Varying a nanobody against a bacterial nucleotidyltransferase substrate binding protein

The target was a bacterial protein of the nucleotidyltransferase substrate binding family, with this sequence: MADAEIRWMQRFDNFKRAHLQFKNALQLMRERSLSDLEKQGLIQAFEFTYELAWNLLRDYLMWQGDANLAGSRDTFREAFKRDLIKDGHAWMAMLQDRNRTVHTYNESTANEIISQIELIYAGLFSELELTFNRLNISD

The starting nanobody, numbered sequentially along its chain: QVQLQESGGGLVQPGGSLRLSCAASGDVSKFIAMGWYRQSPGKQRELVATIYSLGVTDHVYSVKGRFTISRENAKNAWYLQMNSLKPEDTGVYYCHAVSRSFKVSWGQGTQVTVSS

The two are predicted to dock like this:
Amino acid sequence: MADAEIRWMQRFDNFKRAHLQFKNALQLMRERSLSDLEKQGLIQAFEFTYELAWNLLRDYLMWQGDANLAGSRDTFREAFKRDLIKDGHAWMAMLQDRNRTVHTYNESTANEIISQIELIYAGLFSELELTFNRLNISD
Amino acid sequence: QVQLQESGGGLVQPGGSLRLSCAASGDVSKFIAMGWYRQSPGKQRELVATIYSLGVTDHVYSVKGRFTISRENAKNAWYLQMNSLKPEDTGVYYCHAVSRSFKVSWGQGTQVTVSS
Repeated sequence: MADAEIRWMQRFDNFKRAHLQFKNALQLMRERSLSDLEKQGLIQAFEFTYELAWNLLRDYLMWQGDANLAGSRDTFREAFKRDLIKDGHAWMAMLQDRNRTVHTYNESTANEIISQIELIYAGLFSELELTFNRLNISD
Repeated sequence: QVQLQESGGGLVQPGGSLRLSCAASGDVSKFIAMGWYRQSPGKQRELVATIYSLGVTDHVYSVKGRFTISRENAKNAWYLQMNSLKPEDTGVYYCHAVSRSFKVSWGQGTQVTVSS
């Protein structure tokens, strides 16, 4: 093991750091209207946190012995089947909106994604952290 | 379609407490998120607190430590306990819920007024 650390545990530490930065950006949005630059920053924090979240799920499932996780969609199906996540459809919607952020030159699209981040996706990250805190303790 | 009904608003002195309730006409276990927004005079509606399906809560900074969101799934209801109320908390409070199909439902609002 690299420094007696399991890969998903290292991923989880990185996820927690990104999630904290994402929550700080989200908190700013709750205090006032964001500038266009600040909206881009929130979307970037979301993208980074999302990347670590799905890879955390994949790393954990591979550590558990699952071999054929080709991408995030397969990962979310298996994570839902194993009760690592409660709503696979919400994670699939987050995947779709993450793909849309690649082309966020459109203010209308950015605002739609930011709305979904506040209403739905922020909760998915918070619940993932809760789940993995519990898993980390029980090992 | 789910209908939401708020109760518990009113007039209270600074430093006082209120407990808001939201009753849903349907099974709240089908929601991804449920919570509270408020609209102060001259301002846009803003998030106050949210509780997610696993029980994780989130509160806007200005109410953290003073307001607590909670839920009772058996009663299809969630609550906002509002302590140490300030005049700045005055506004119309709306409960909201997000379904698994991402449909947002809103209550009609309840007035909270913090004034001496």

Structures and binding effects alike were predicted by computation, and nothing was measured experimentally.

1. The replacement V98Y, in CDR3, was inferior by the score to the starting design, which remained the current lead. Tyrosine touched target I120 as valine had, but binder F102 lost hold of I120 and binder L47 left target R30. Binder R100 also came near the like-charged target K86. The larger ring may have crowded its neighbors.

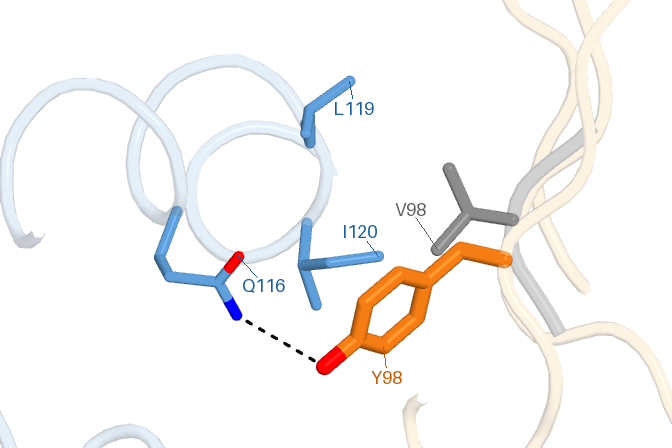
V98Y beside target Q116, L119 and I120, with the old side chain gray, the new one orange and target residues blue. Only one of the repeated predictions is pictured each time, with dashes for its possible hydrogen bonds; the description keeps to bonds found in a majority of the models.

2. I32T+V56N was expected to hurt binding severely. Binder I32, in CDR1, had rested against target I120, and V56, in CDR2, against S126, E127 and L130. The variant could not be placed reliably on the target. Making two hydrophobic contacts polar was a plausible cause, though their shares could not be separated.

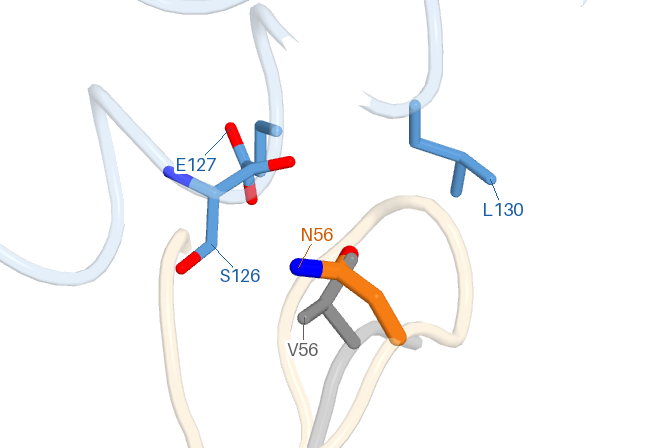
V56N with target S126, E127 and L130.

3. Y52L+H96R proved far inferior by the score. In CDR2, the tyrosine had lain against target G123 and E127, whereas the CDR3 histidine had no steady partner. No dependable binding arrangement emerged, so either the lost ring or the long, charged arginine could have been responsible.

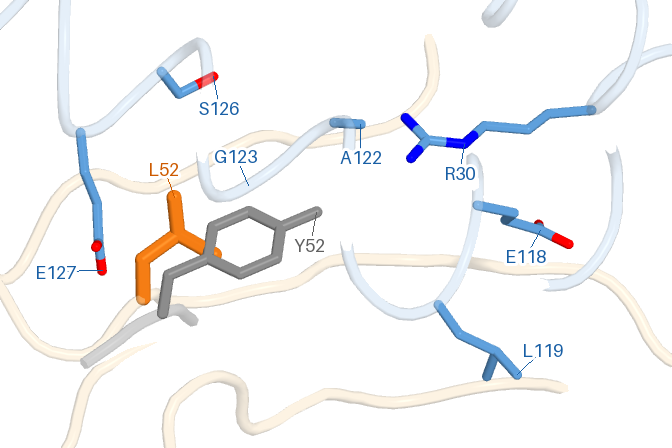
Y52L with target R30, E118, L119, A122, G123, S126 and E127.

4. Y52N alone was also expected to hurt greatly, and the starting design stayed ahead. With asparagine in place of the ring over target G123 and E127, the model found no convincing fit. A small amide apparently suited this stretch of helix poorly, at least in this background.

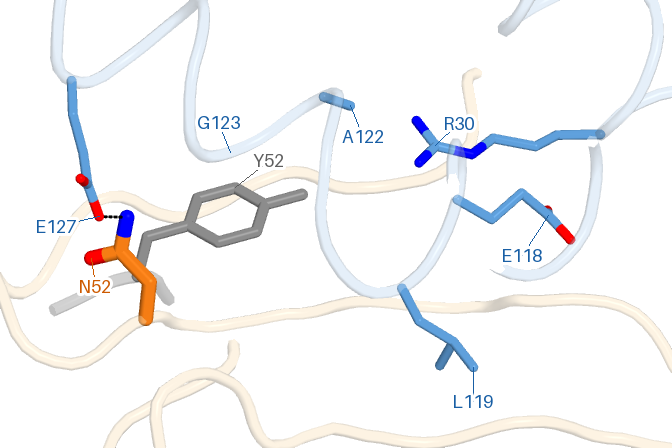
Y52N with target R30, E118, L119, A122, G123 and E127.

5. I32L+Y52W was superior by the score and became the current lead. Binder residue 32 shifted from target I120 to D87. Tryptophan kept the tyrosine's contacts with G123 and E127 and extended to L119, I120 and A122. A broad ring can lie close to a helix where glycine leaves room, but the gain belonged to the pair of replacements.

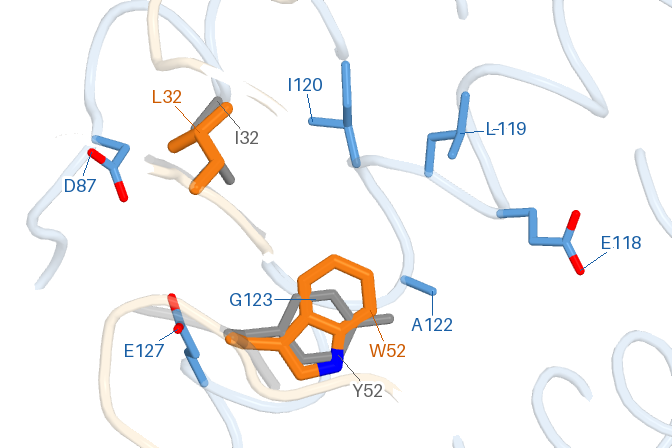
I32L+Y52W with target D87, E118, L119, I120, A122, G123 and E127.

6. L54D+R100H was expected to hurt substantially. Binder L54, in CDR2, had touched target K86 and E127, with a backbone hydrogen bond to the latter. Binder R100 had formed a salt bridge with target D87 and a backbone hydrogen bond to H89. The variant's placement was uncertain. Aspartate could have repelled E127, while a shorter, mostly neutral histidine would be a poor partner for D87.

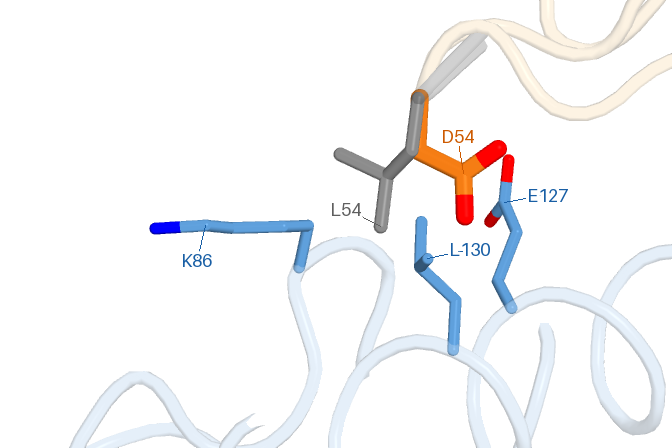
L54D, laid onto the earlier design's pose, with target K86, E127 and L130.

7. By the score, R100I was far inferior to the current lead. Isoleucine only grazed target D87, and both the salt bridge and the hydrogen bond to H89 disappeared. This single replacement suggested that the acidic target loop favored a long, positively charged partner.

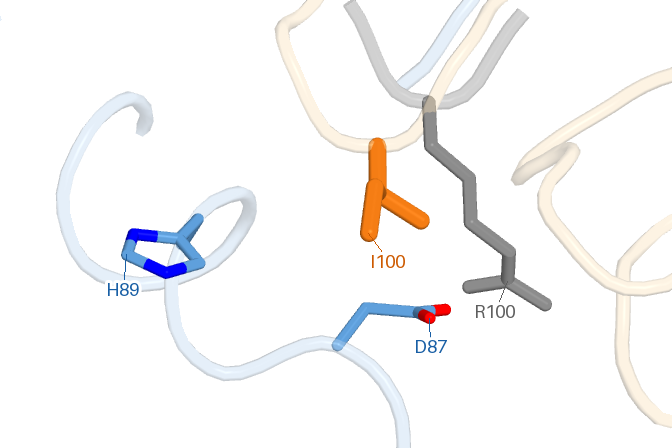
R100I with target D87 and H89.

8. F102L, in CDR3, was expected to help, and it was carried forward into the current lead. Phenylalanine had spanned target H89, A90, A93 and I120, while leucine touched only A90 and I120. Binder L32 now reached I120 too, although W52 left A122. The smaller side chain may have let the loops settle around I120, with fit mattering more than coverage.

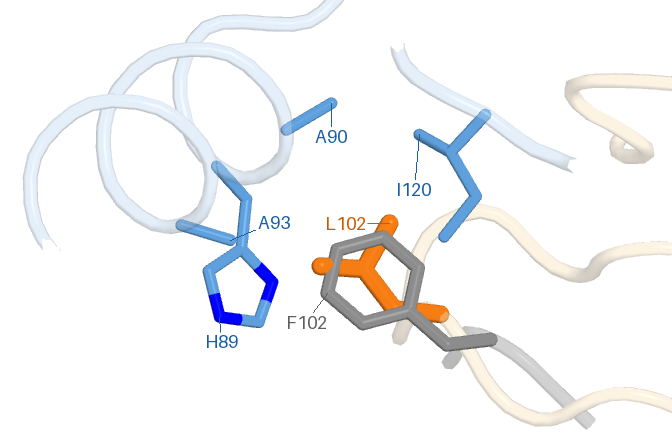
F102L with target H89, A90, A93 and I120.

9. V28I+S99P came out about level by the score and was not kept. Neither binder position, in CDR1 and CDR3 respectively, had a steady target contact before or after. Elsewhere, binder W52, L102 and W106 picked up target A122, H89 and L119, in that order, while L32 lost I120, with no clear net effect.

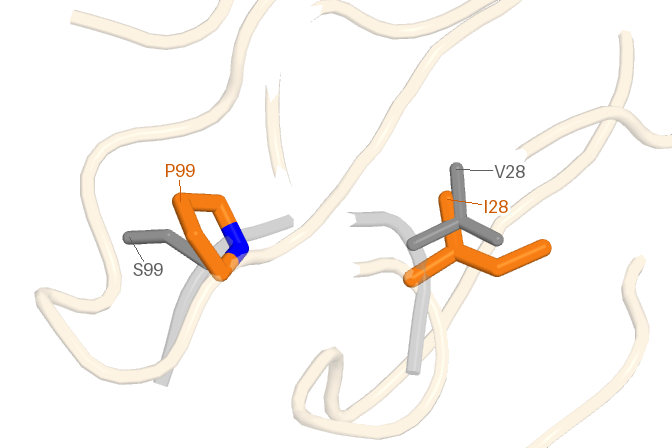
V28I+S99P, with no target residue close enough to be drawn.

10. L32H+L102F was expected to hurt badly. Where leucine had touched target D87 and I120, histidine hydrogen-bonded to D87 and the I120 backbone and lay against I120 and L124. Phenylalanine regained H89 and A93. However, binder D58 lost its salt bridge with target R30, and V98 lost I120. The two rings may have shifted the binder, and undoing F102L probably explained part of the decline.

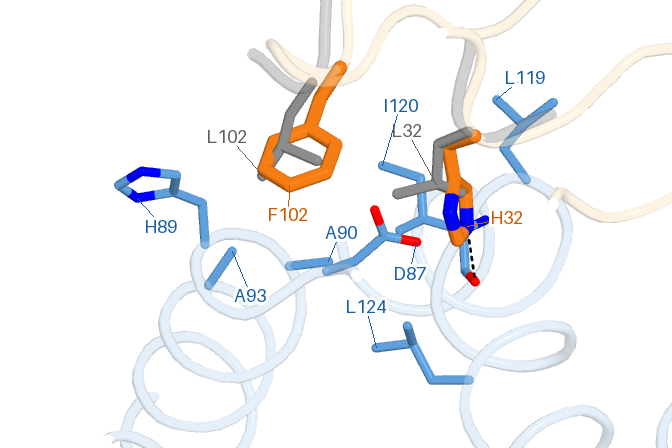
L32H+L102F with target D87, H89, A90, A93, L119, I120 and L124.

11. S99P by itself was expected neither to help nor to hurt, and was set aside. Like serine, proline had no steady target partner. Binder R100 traded its D87 salt bridge for a backbone hydrogen bond to target H89, among other shifts. That bridge alone therefore seemed not to explain the arginine's value.

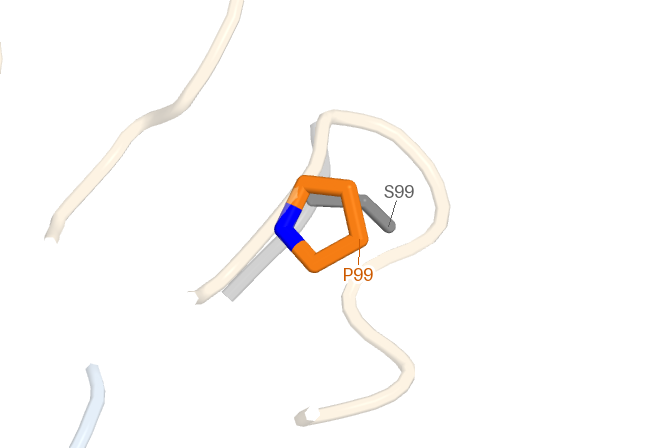
S99P, with no target residue close enough to be drawn.

12. V28I+W52Y roughly tied with the current lead by the score and did not replace it. Binder residue 28 still made no steady contact. Tyrosine retained target G123 and E127 but gave up L119 and I120, so the tryptophan's extra reach appeared dispensable here.

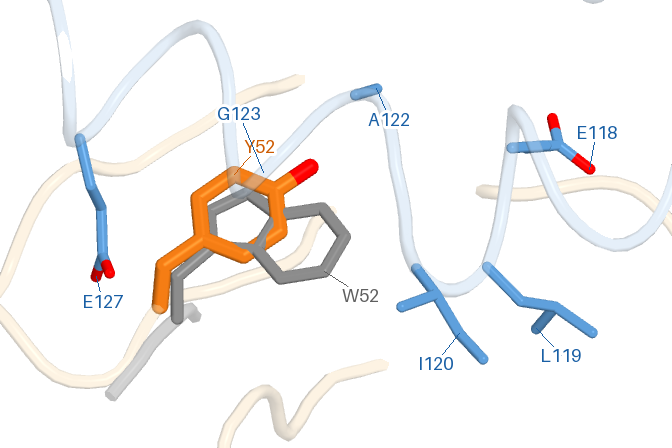
W52Y with target E118, L119, I120, A122, G123 and E127.

13. V28I alone made little difference to the score, and valine was retained. Neither side chain engaged the target steadily, and no contacts changed elsewhere. The added methylene evidently had little to act on.

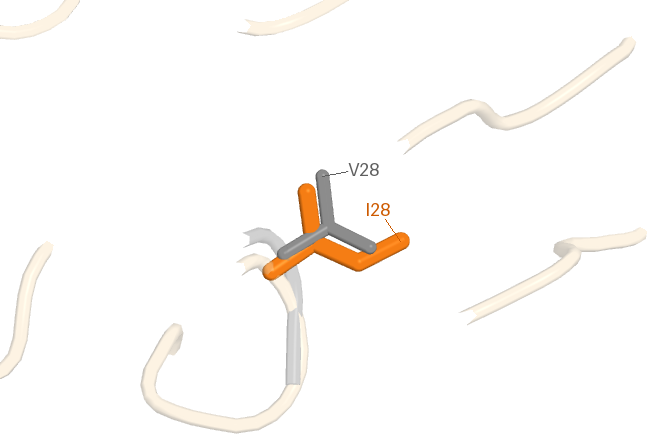
V28I, with no target residue close enough to be drawn.

14. L102V+V104T, both in CDR3, was inferior by the score. Valine at 102 kept target A90 and I120 and added H89, while residue 104 only brushed L119 in either form. Binder L32 lost I120, but that had also happened in neutral variants. The contacts did not clearly explain the decline.

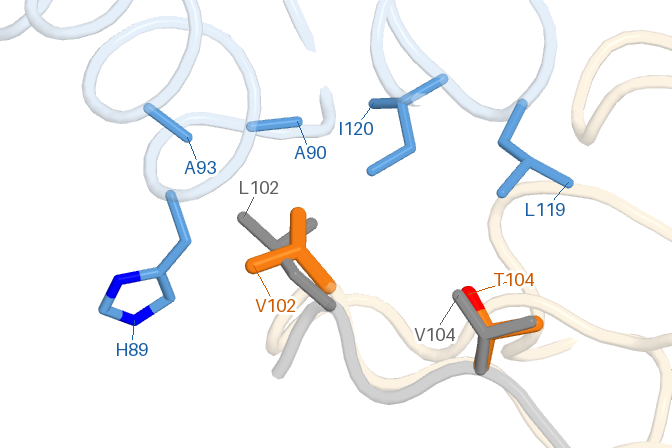
L102V+V104T with target H89, A90, A93, L119 and I120.

15. L32S+L54V was expected to hurt a great deal. Serine lost target I120 and scarcely reached D87. Valine still touched E127 but lost K86 and the backbone hydrogen bond. Binder W52 also left E127, S53 lost its backbone bond to it, and R100 lost its salt bridge. Shortening both leucines seemed to loosen the hold on the target's loop and helix together.

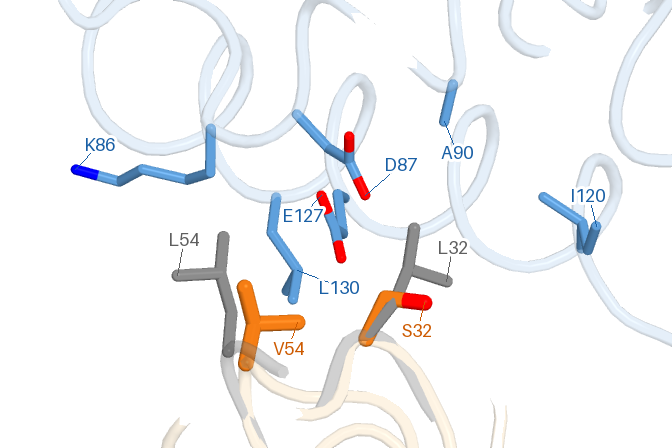
L32S+L54V with target K86, D87, A90, I120, E127 and L130.

16. W52T was about equal by the score, so the current lead stood. Threonine gave up target L119 and I120, kept G123 and E127, and added a hydrogen bond to E127. Binder V56 gained S126 and E127 as well. These contacts may have offset the lost ring, which was evidently not essential in this background.

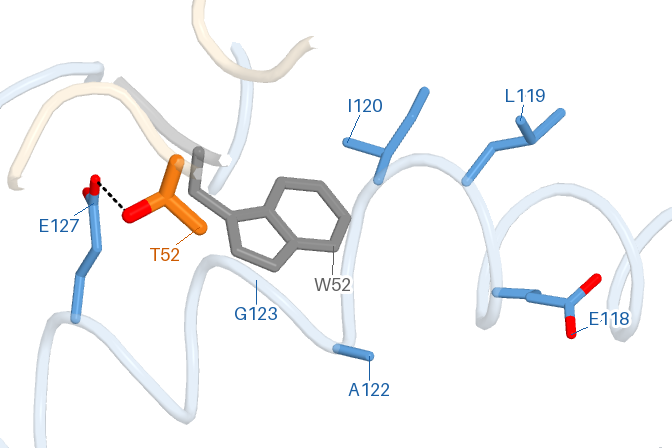
W52T with target E118, L119, I120, A122, G123 and E127.

The best design overall was variant 8, carrying I32L+Y52W+F102L. It was far superior to the start by the score, and its interface was predicted with confidence.

Its sequence: QVQLQESGGGLVQPGGSLRLSCAASGDVSKFLAMGWYRQSPGKQRELVATIWSLGVTDHVYSVKGRFTISRENAKNAWYLQMNSLKPEDTGVYYCHAVSRSLKVSWGQGTQVTVSS

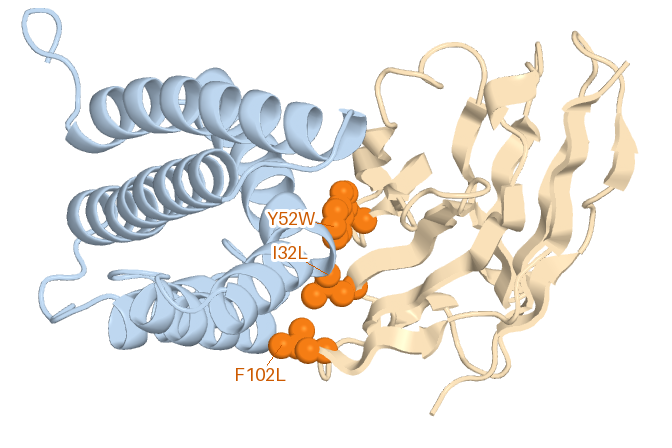
The whole final complex, with the target pale blue, the binder pale orange and the side chains that differ from the start as orange spheres.

The predictions favored moderately sized hydrophobic side chains around target I120, supplied by binder L32, V98 and L102. Leucine outperformed phenylalanine at 102, and valine outperformed tyrosine at 98. For the target's K86–D87 loop, they favored arginine at binder 100. Target E127 was held by hydrogen bonds from binder S53 and the L54 backbone, with V56 against L130 nearby. Over target G123, binder position 52 accepted tryptophan, tyrosine or threonine in the improved background.

The final model also paired binder D58 with target R30 and drew on the framework, with Y37 hydrogen-bonding to target E118, and L47, V60 and Y61 touching E118, R30 and Q27. None of these binder positions was varied.

The predictions argued against added bulk at binder 98, removing the arginine at 100, and asparagine at 52 in the starting background. They also disfavored polar residues at 32 and 56 and shorter ones at 54, although those were tested only in pairs. The replacements tried at 28 and 99, which lacked steady target contacts, offered no predicted benefit.